Mutating a nanobody against a bacterial peptidase A2 domain protein

The surface covered by the binder was a largely hydrophobic patch of strands and loops, with a few acidic side chains, on a bacterial peptidase A2 domain-containing protein. The binder was a 115-residue nanobody (VHH). All structures and binding changes here were computed, and none was observed experimentally.

Target sequence: MGLFRVEIQVLPAVGDTVKTMSVLVDTGASYLALPGSLLTSLGYRPIDRQRVVFATGEAAVWDVAEVRVRLQGRERTVLAFLTPDGAPQLLGAQTLETFGLGVDPLGKRLIPVDAYLAYCS

Starting nanobody: EVQLVESGGGLVQTGDSLRLSCAASGSFLGLATTAWFRQAPGKQRELVARVNFAGSIKYADFAKVRFTISRDTAKQTVYLQMSSLRPEDTAVYYCAVGLLFSAYWGQGTQVTVSS

Here is the predicted structure of the unmutated complex.
Amino acid sequence: MGLFRVEIQVLPAVGDTVKTMSVLVDTGASYLALPGSLLTSLGYRPIDRQRVVFATGEAAVWDVAEVRVRLQGRERTVLAFLTPDGAPQLLGAQTLETFGLGVDPLGKRLIPVDAYLAYCS
Amino acid sequence: EVQLVESGGGLVQTGDSLRLSCAASGSFLGLATTAWFRQAPGKQRELVARVNFAGSIKYADFAKVRFTISRDTAKQTVYLQMSSLRPEDTAVYYCAVGLLFSAYWGQGTQVTVSS
């Protein structure tokens, strides 16, 4: 399983401006992780705070919001961490599941879950 | 796939210096927490030094004075400069890269310090 980037569109909670983002696919992450400054500028507000422990042992407390996202022509509301500046921008496992997507281990791309199984059979 | 390859280990004398290198595939080091860990025979793996995604550095107490972590994102390489080596520094040294919730490890490079 390799690391790769995909484009998503982040829809505003307020106004009409859509932001295109390049995010790393990271199935170790549960949620989408995006800059808090960006999400706040799009009108999103936190609905929760969570203590997160990173793979290298470091920890932080991050805000969480419900964010509208377009990916591969579909729109869904997903949870997103509001990250500090400089943090990686990530597309997590729950986000992929919400869109019915998996990771193609051979081609560094997202695929529908059923199409992956058909490809192998 | 992230691949990490350590190099620069070897057999040295007490008081010597070594520079360990860790080459990473892909262009991720600027966005990642990067770290060196070590494991001596019969002991648990322990942190040596870490640079987080914001550039903040942490050293283990034994490493604070004698070791320096650095990275070169243009070359996708992480370094550990080790000075004033002691027999207690004998261990396999591992490079690690963390993208928040996922970690990737190298296979390790042996450092042996004789008295």

Residues were numbered sequentially along each chain, with no antibody numbering scheme. Every mutation was in the binder, and each mutant was built on and compared with the best design up to that point, called the reference.

Mutant 1. L31F+R50K was flagged as probably binding more loosely than the reference. CDR1 Leu31 had only grazed target Arg5, Leu24 and Pro88, and CDR2 Arg50 had brushed target Thr56 and Glu58. The mutant could not be placed reliably on the target, so contacts offered no explanation, and neither the bulkier ring nor the swap of cations could be singled out.

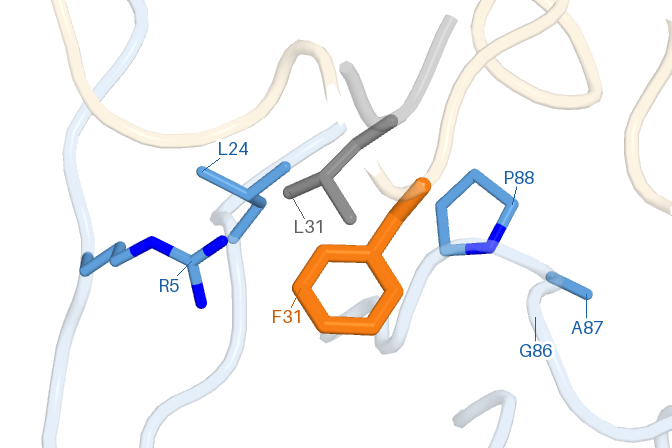
L31F beside target Arg5, Leu24 and Pro88, with the old side chain gray, the new one orange and target residues blue. These views use one predicted model apiece and draw its polar contacts as dashes; the description keeps to bonds found in a majority of the models.

Mutant 2. T33F was logged as far better than the reference in predicted binding. CDR1 Thr33 had rested on target Thr56, whereas the phenylalanine covered both Ala55 and Thr56. Binder Leu31, Ala32 and framework Phe37 also settled onto target Leu3, Pro88 and Thr56, respectively. The broad ring probably buried this small-residue loop more fully, outweighing the loss of a hydrogen bond from binder Asn52 to target Glu58. This mutant became the reference.

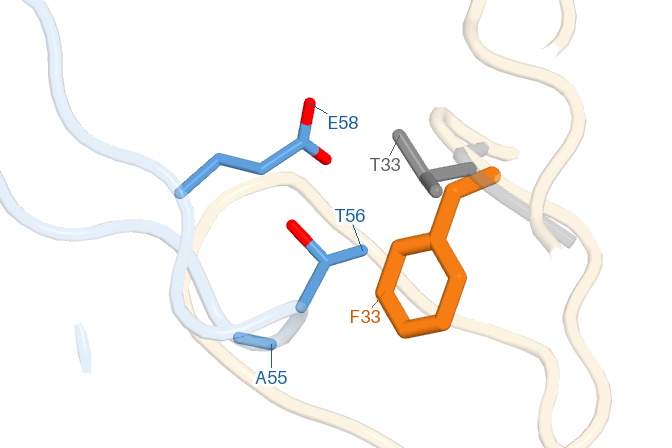
T33F with target Ala55, Thr56 and Glu58.

Mutant 3. For A32V against the reference, the predicted advantage went to the reference. Alanine and valine at this CDR1 position both lay against target Pro88, but CDR3 Leu99 lost touch with target Leu90. The branched side chain found no new partner and may have shifted the neighboring packing.

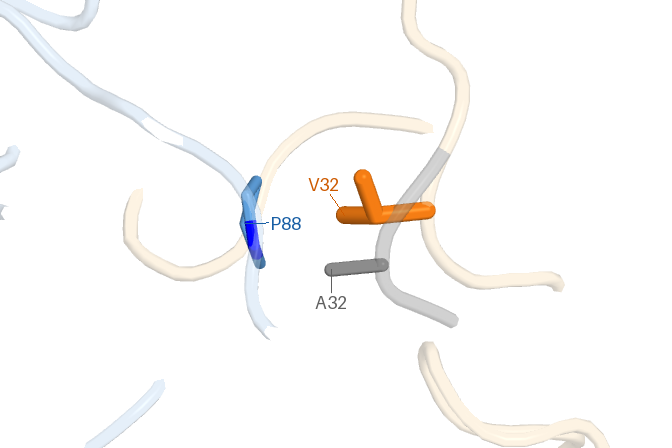
A32V next to target Pro88.

Mutant 4. The modelled effect of A32K+F53N+Y104L on binding was strongly detrimental. Lys32 still met target Pro88, but Asn53 in CDR2 gave up the phenylalanine's hold on target Pro84, Gly86 and Ala87. In CDR3, Leu104 only skimmed target Met1, where tyrosine had packed, and Leu99 again left target Leu90. New contacts from binder residues 100 to 102 did not compensate. Removing two aromatic surfaces was a plausible cause, though the lysine may have contributed.

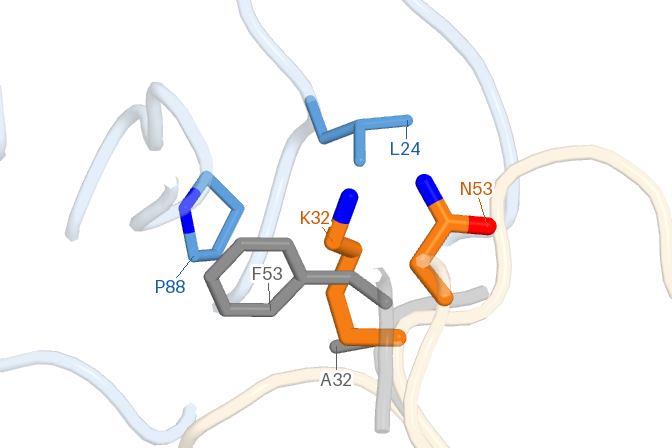
F53N and A32K near target Leu24 and Pro88, with the old binder laid onto the new pose.

Mutant 5. F53S+L99F+S102N was flagged as probably much looser than the reference, and it yielded no dependable pose. The mutations removed the Phe53 ring, enlarged Leu99 where it sat among target Leu3, Leu24, Asp26 and Leu90, and replaced the CDR3 serine that hydrogen-bonded to Asp26. Any of these could have been responsible.

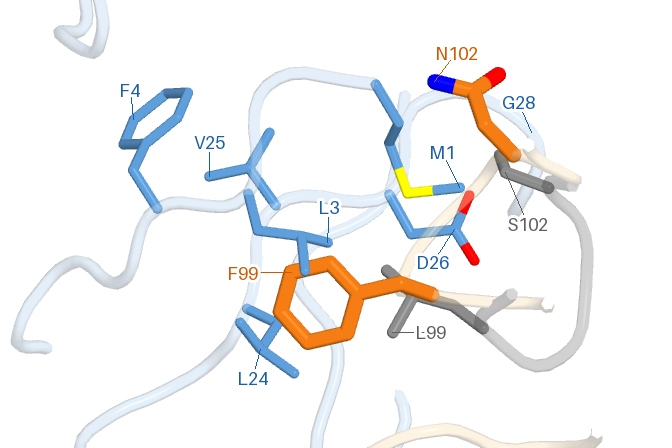
L99F and S102N overlaid on the earlier pose, near target Leu3, Leu24 and Asp26.

Mutant 6. F53M+K58N+L99F was logged as much worse than the reference in computed binding, with its placement uncertain. Flexible methionine replaced the flat ring at 53, and CDR2 lost the charge of Lys58, which had lain at the fringe of target Glu58. The L99F mutation shared with mutant 5 suggested crowding, but both mutants had also lost Phe53.

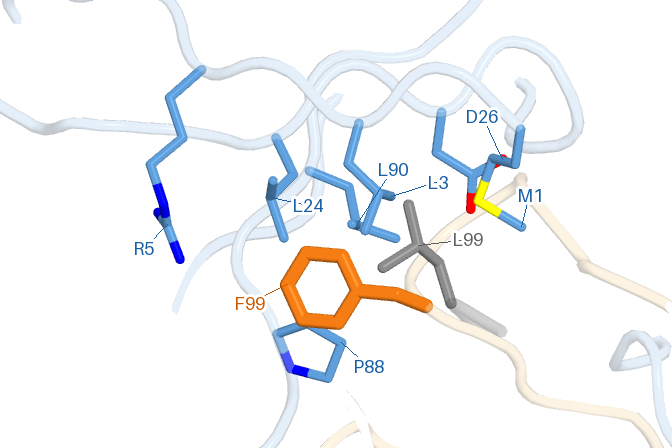
L99F overlaid on the earlier pose, among target Leu3, Leu24, Asp26 and Leu90.

Mutant 7. A32V+F53Y against the reference was a predicted tie, and the reference was kept. Val32 stayed on target Pro88. Tyr53 held target Gly86 and Ala87 while trading Pro84 for Pro88, and binder Phe101 reached target Trp62. Since A32V alone had been unfavorable, the tyrosine appeared to offset it, perhaps by spreading an intact ring farther along the loop.

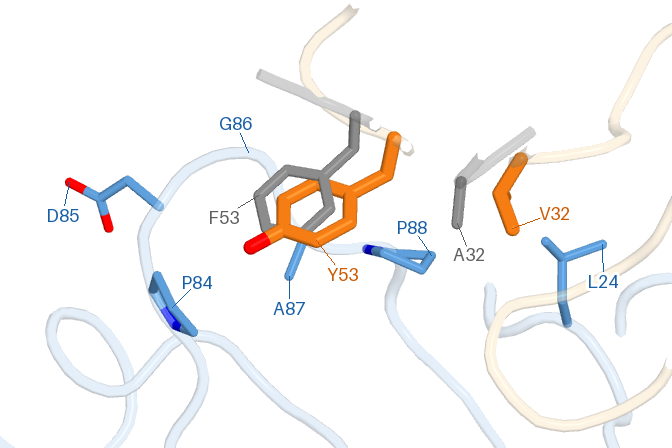
F53Y and A32V beside the target loop from Pro84 to Pro88.

Mutant 8. The predicted effect of F33M+L100V on binding was heavily adverse, and no reliable complex emerged. Phe33 had covered target Ala55 and Thr56. CDR3 Leu100 had nestled against target Trp62, Pro88 and Leu90, with a backbone-to-backbone hydrogen bond to Ala55. Methionine lacked the flat face and valine the reach, so both sites may have been underfilled.

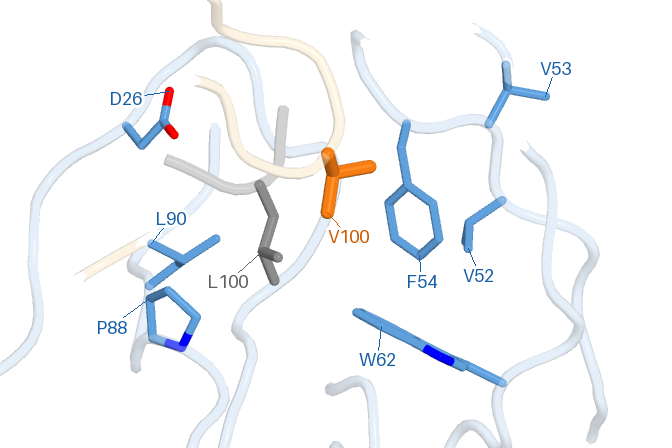
L100V with target Phe54, Trp62, Pro88 and Leu90.

Mutant 9. F53P was flagged as likely to bind far more loosely than the reference. With no trustworthy pose, the reason could only be inferred. Proline removed the aromatic cover over target Pro84, Gly86 and Ala87, and it may also have distorted the CDR2 backbone.

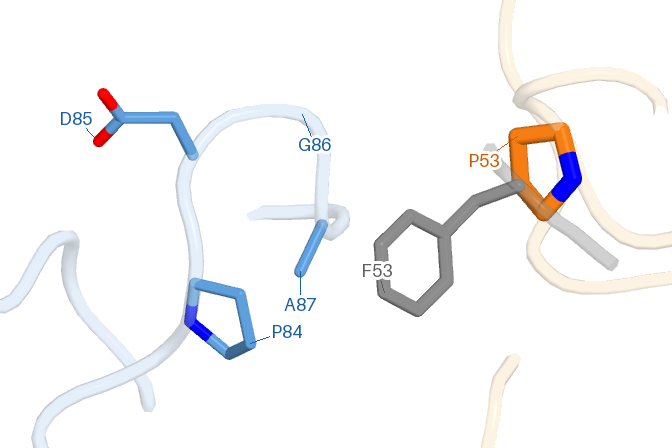
F53P overlaid on the earlier pose, beside target Pro84, Gly86 and Ala87.

Mutant 10. L29P+F53Y+L100F was logged as better than the reference in predicted binding. CDR1 Leu29 had made no lasting contact, whereas Pro29 lay on target Leu3 and Leu24, although binder Leu31 let go of Leu3. Tyr53 shifted from target Pro84 to Pro88 as before. Phe100 kept the leucine's partners and backbone hydrogen bond while adding target Phe54 and Ala87, and binder Phe101 gained target Trp62. Fuller hydrophobic packing probably explained the gain, but credit could not be divided. All three mutations entered the reference.

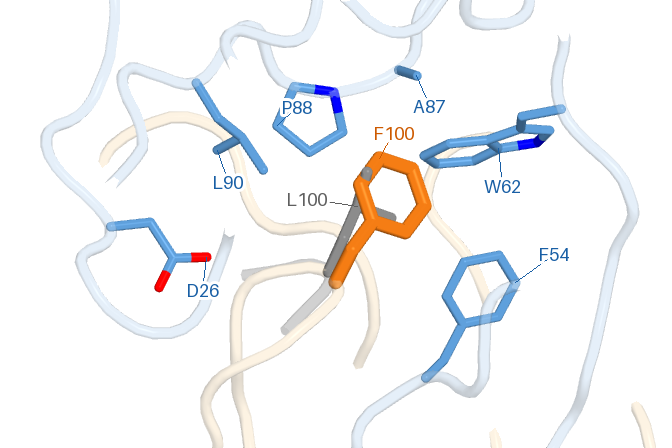
L100F among target Phe54, Trp62, Ala87, Pro88 and Leu90.

Mutant 11. For L99P+F101Y against the reference, the predictions favored the reference by a wide margin. Pro99 kept target Leu3, Leu24 and Asp26 but lost Leu90. Tyr101 in CDR3 lost the phenylalanine's contacts with target Val52, Trp62 and Phe81, while picking up Leu90 and bonding through its backbone to Asp26. Binder Ser102 gained a hydrogen bond to the target Gly28 backbone. The added hydroxyl may have suited the nonpolar pocket poorly, or the proline may have reshaped the loop.

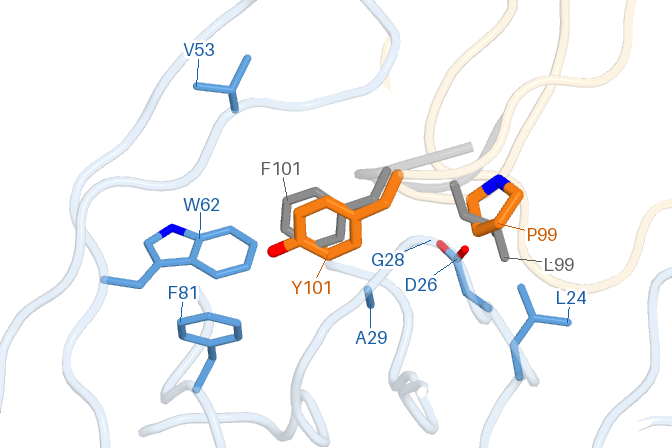
F101Y and L99P near target Leu24, Asp26, Trp62 and Phe81.

Mutant 12. The computed effect of Y53T+F101Y on binding was severely detrimental, leaving the pose unresolved. Threonine offered little to replace the ring on target Gly86, Ala87 and Pro88, and position 101 again carried a hydroxyl toward a hydrophobic site. The two effects could not be separated.

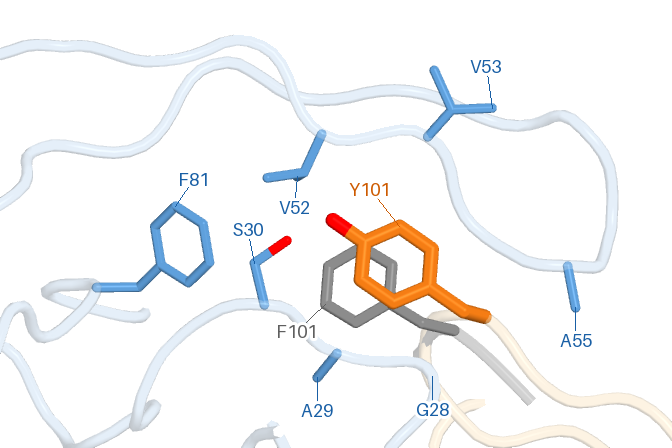
F101Y with target Ala29, Val52, Val53 and Phe81.

Mutant 13. Y53L was flagged as probably much weaker than the reference, and it had no convincing placement. This single mutation suggested that hydrophobicity alone was insufficient at 53. The target stretch of Gly86, Ala87 and Pro88 seemed to suit a flat ring better than a branched aliphatic chain.

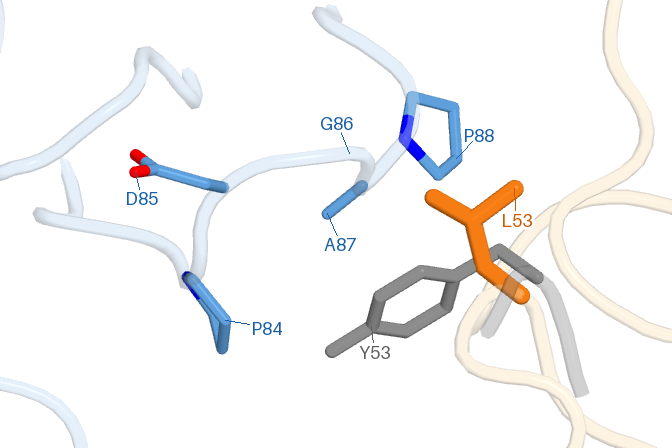
Y53L overlaid on the earlier pose, beside target Gly86, Ala87 and Pro88.

Mutant 14. F28K+G30R+S102V was logged as far worse than the reference in modelled binding, without a settled pose. In CDR1, lysine replaced a ring that had rested on target Met1, and arginine added positive charge where Gly30 had skirted target Arg5, Leu24 and Pro88. Val102 had no hydroxyl to offer target Asp26. Lost packing, repulsion and the missing hydrogen bond were all possible causes.

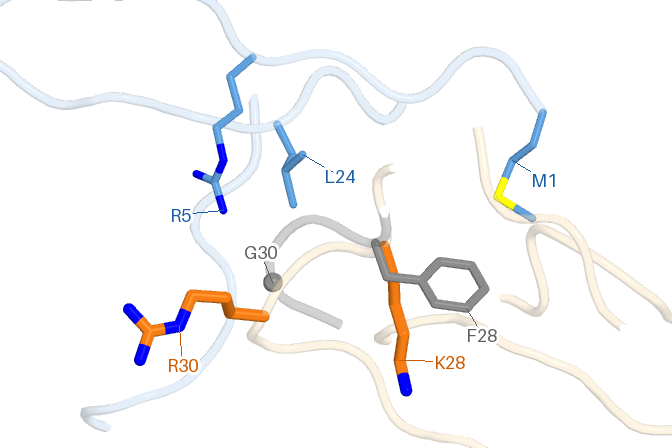
G30R and F28K overlaid on the earlier pose, near target Met1, Arg5 and Leu24.

Mutant 15. For G30Q+Y104W against the reference, the predicted advantage went to the mutant. Where glycine had made only glancing contact, Gln30 hydrogen-bonded to the target Gly86 backbone and leaned on Pro88. Trp104 covered target Met1 and Leu3 as tyrosine had, but with a larger ring. The neutral amide made the more visible change, although either mutation could have supplied the gain. Both were carried into the reference.

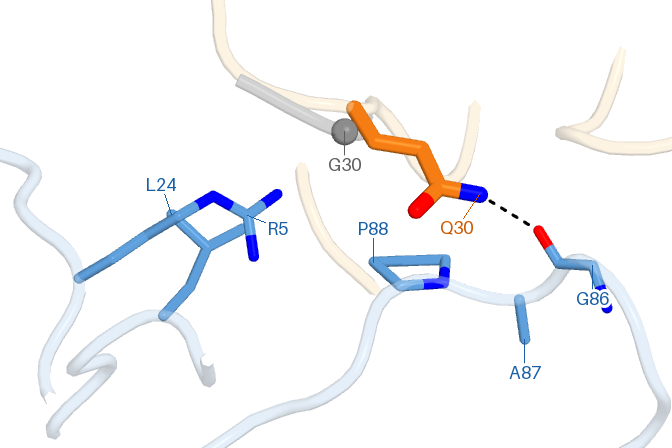
G30Q with target Arg5, Leu24, Gly86 and Pro88.

Mutant 16. The expected effect of F33Y+R50E on binding was very unfavorable, and the mutant could not be positioned with confidence. Binder Arg50 had by then formed a salt bridge with target Glu58, so glutamate probably turned attraction into repulsion. The hydroxyl added to Phe33, over target Ala55 and Thr56, was not tested separately.

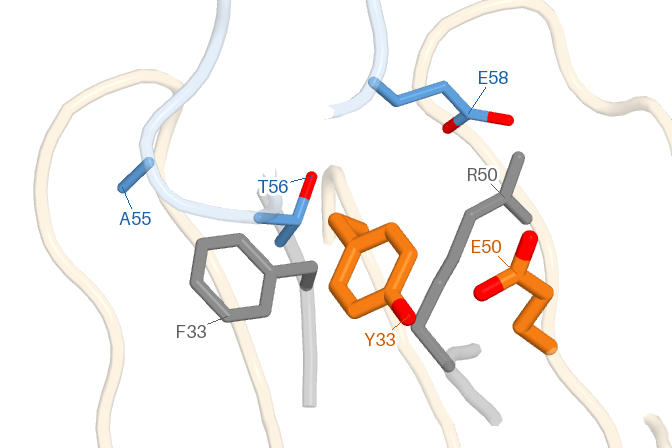
F33Y and R50E with target Ala55, Thr56 and Glu58.

Mutant 17. F101D was flagged as probably far looser than the reference. Phenylalanine had filled a pocket of target Ala29, Val52, Val53, Phe54, Trp62 and Phe81. Aspartate packed only against target Gly28 and sat near the like charge of Asp26, which lost its hydrogen bond from binder Ser102. An emptied pocket and repulsion together were the likely explanation.

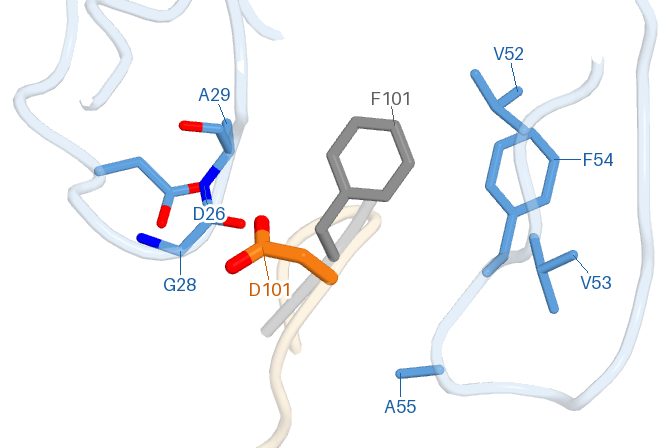
F101D with target Asp26, Gly28, Val52 and Phe54.

Mutant 18. Y53W+F101Y+S102T was logged as much worse than the reference in predicted binding. Trp53 kept target Pro84, Gly86 and Ala87 and hydrogen-bonded to the Asp85 backbone, but lost Pro88. Thr102 preserved the bond to target Asp26. Tyr101 touched target Gly28 but lost Phe54, Trp62 and Phe81. As in mutant 11, it missed aromatic partners in the pocket, which made it the leading suspect, although it was never tried alone.

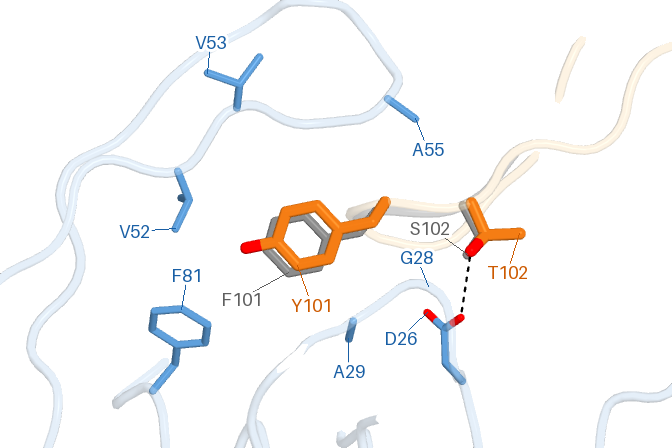
F101Y and S102T with target Asp26, Gly28, Val52 and Phe81.

The best design overall was mutant 15, carrying L29P+G30Q+T33F+F53Y+L100F+Y104W. It was predicted to bind far better than the starting nanobody, with a confidently modelled interface.

Final sequence: EVQLVESGGGLVQTGDSLRLSCAASGSFPQLAFTAWFRQAPGKQRELVARVNYAGSIKYADFAKVRFTISRDTAKQTVYLQMSSLRPEDTAVYYCAVGLFFSAWWGQGTQVTVSS

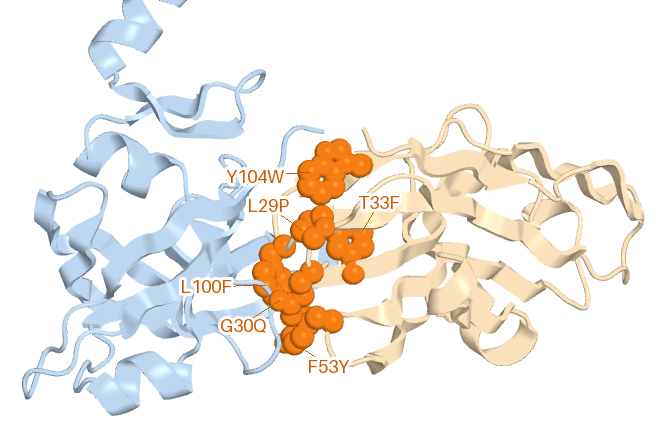
The final complex, with the target pale blue, the binder pale orange and side chains that differ from the start as orange spheres.

For this target, the predictions favored an aromatic core. Binder Phe101 filled the pocket around target Val52, Phe54, Trp62 and Phe81, with Phe100 alongside and its backbone bonded to target Ala55. Phenylalanine at 33 covered target Ala55 and Thr56 and gave the clearest single gain, while tyrosine or phenylalanine at 53 suited the target loop from Pro84 to Pro88. Binder Phe28, Pro29, Leu99 and Trp104 covered the hydrophobic flank of target Met1, Leu3 and Leu24.

Around that core, the favored design had a small alanine at 32, a neutral amide at 30 for the target Gly86 backbone, a hydroxyl at 102 for target Asp26, and cations at 50 and 58 for target Glu58. The predictions argued most directly against aspartate at 101, leucine or proline at 53, and, more mildly, valine at 32. Tyrosine at 101, glutamate at 50, other nonaromatic residues at 53 and replacements for Leu99 also looked best avoided, though they were seen only alongside other mutations.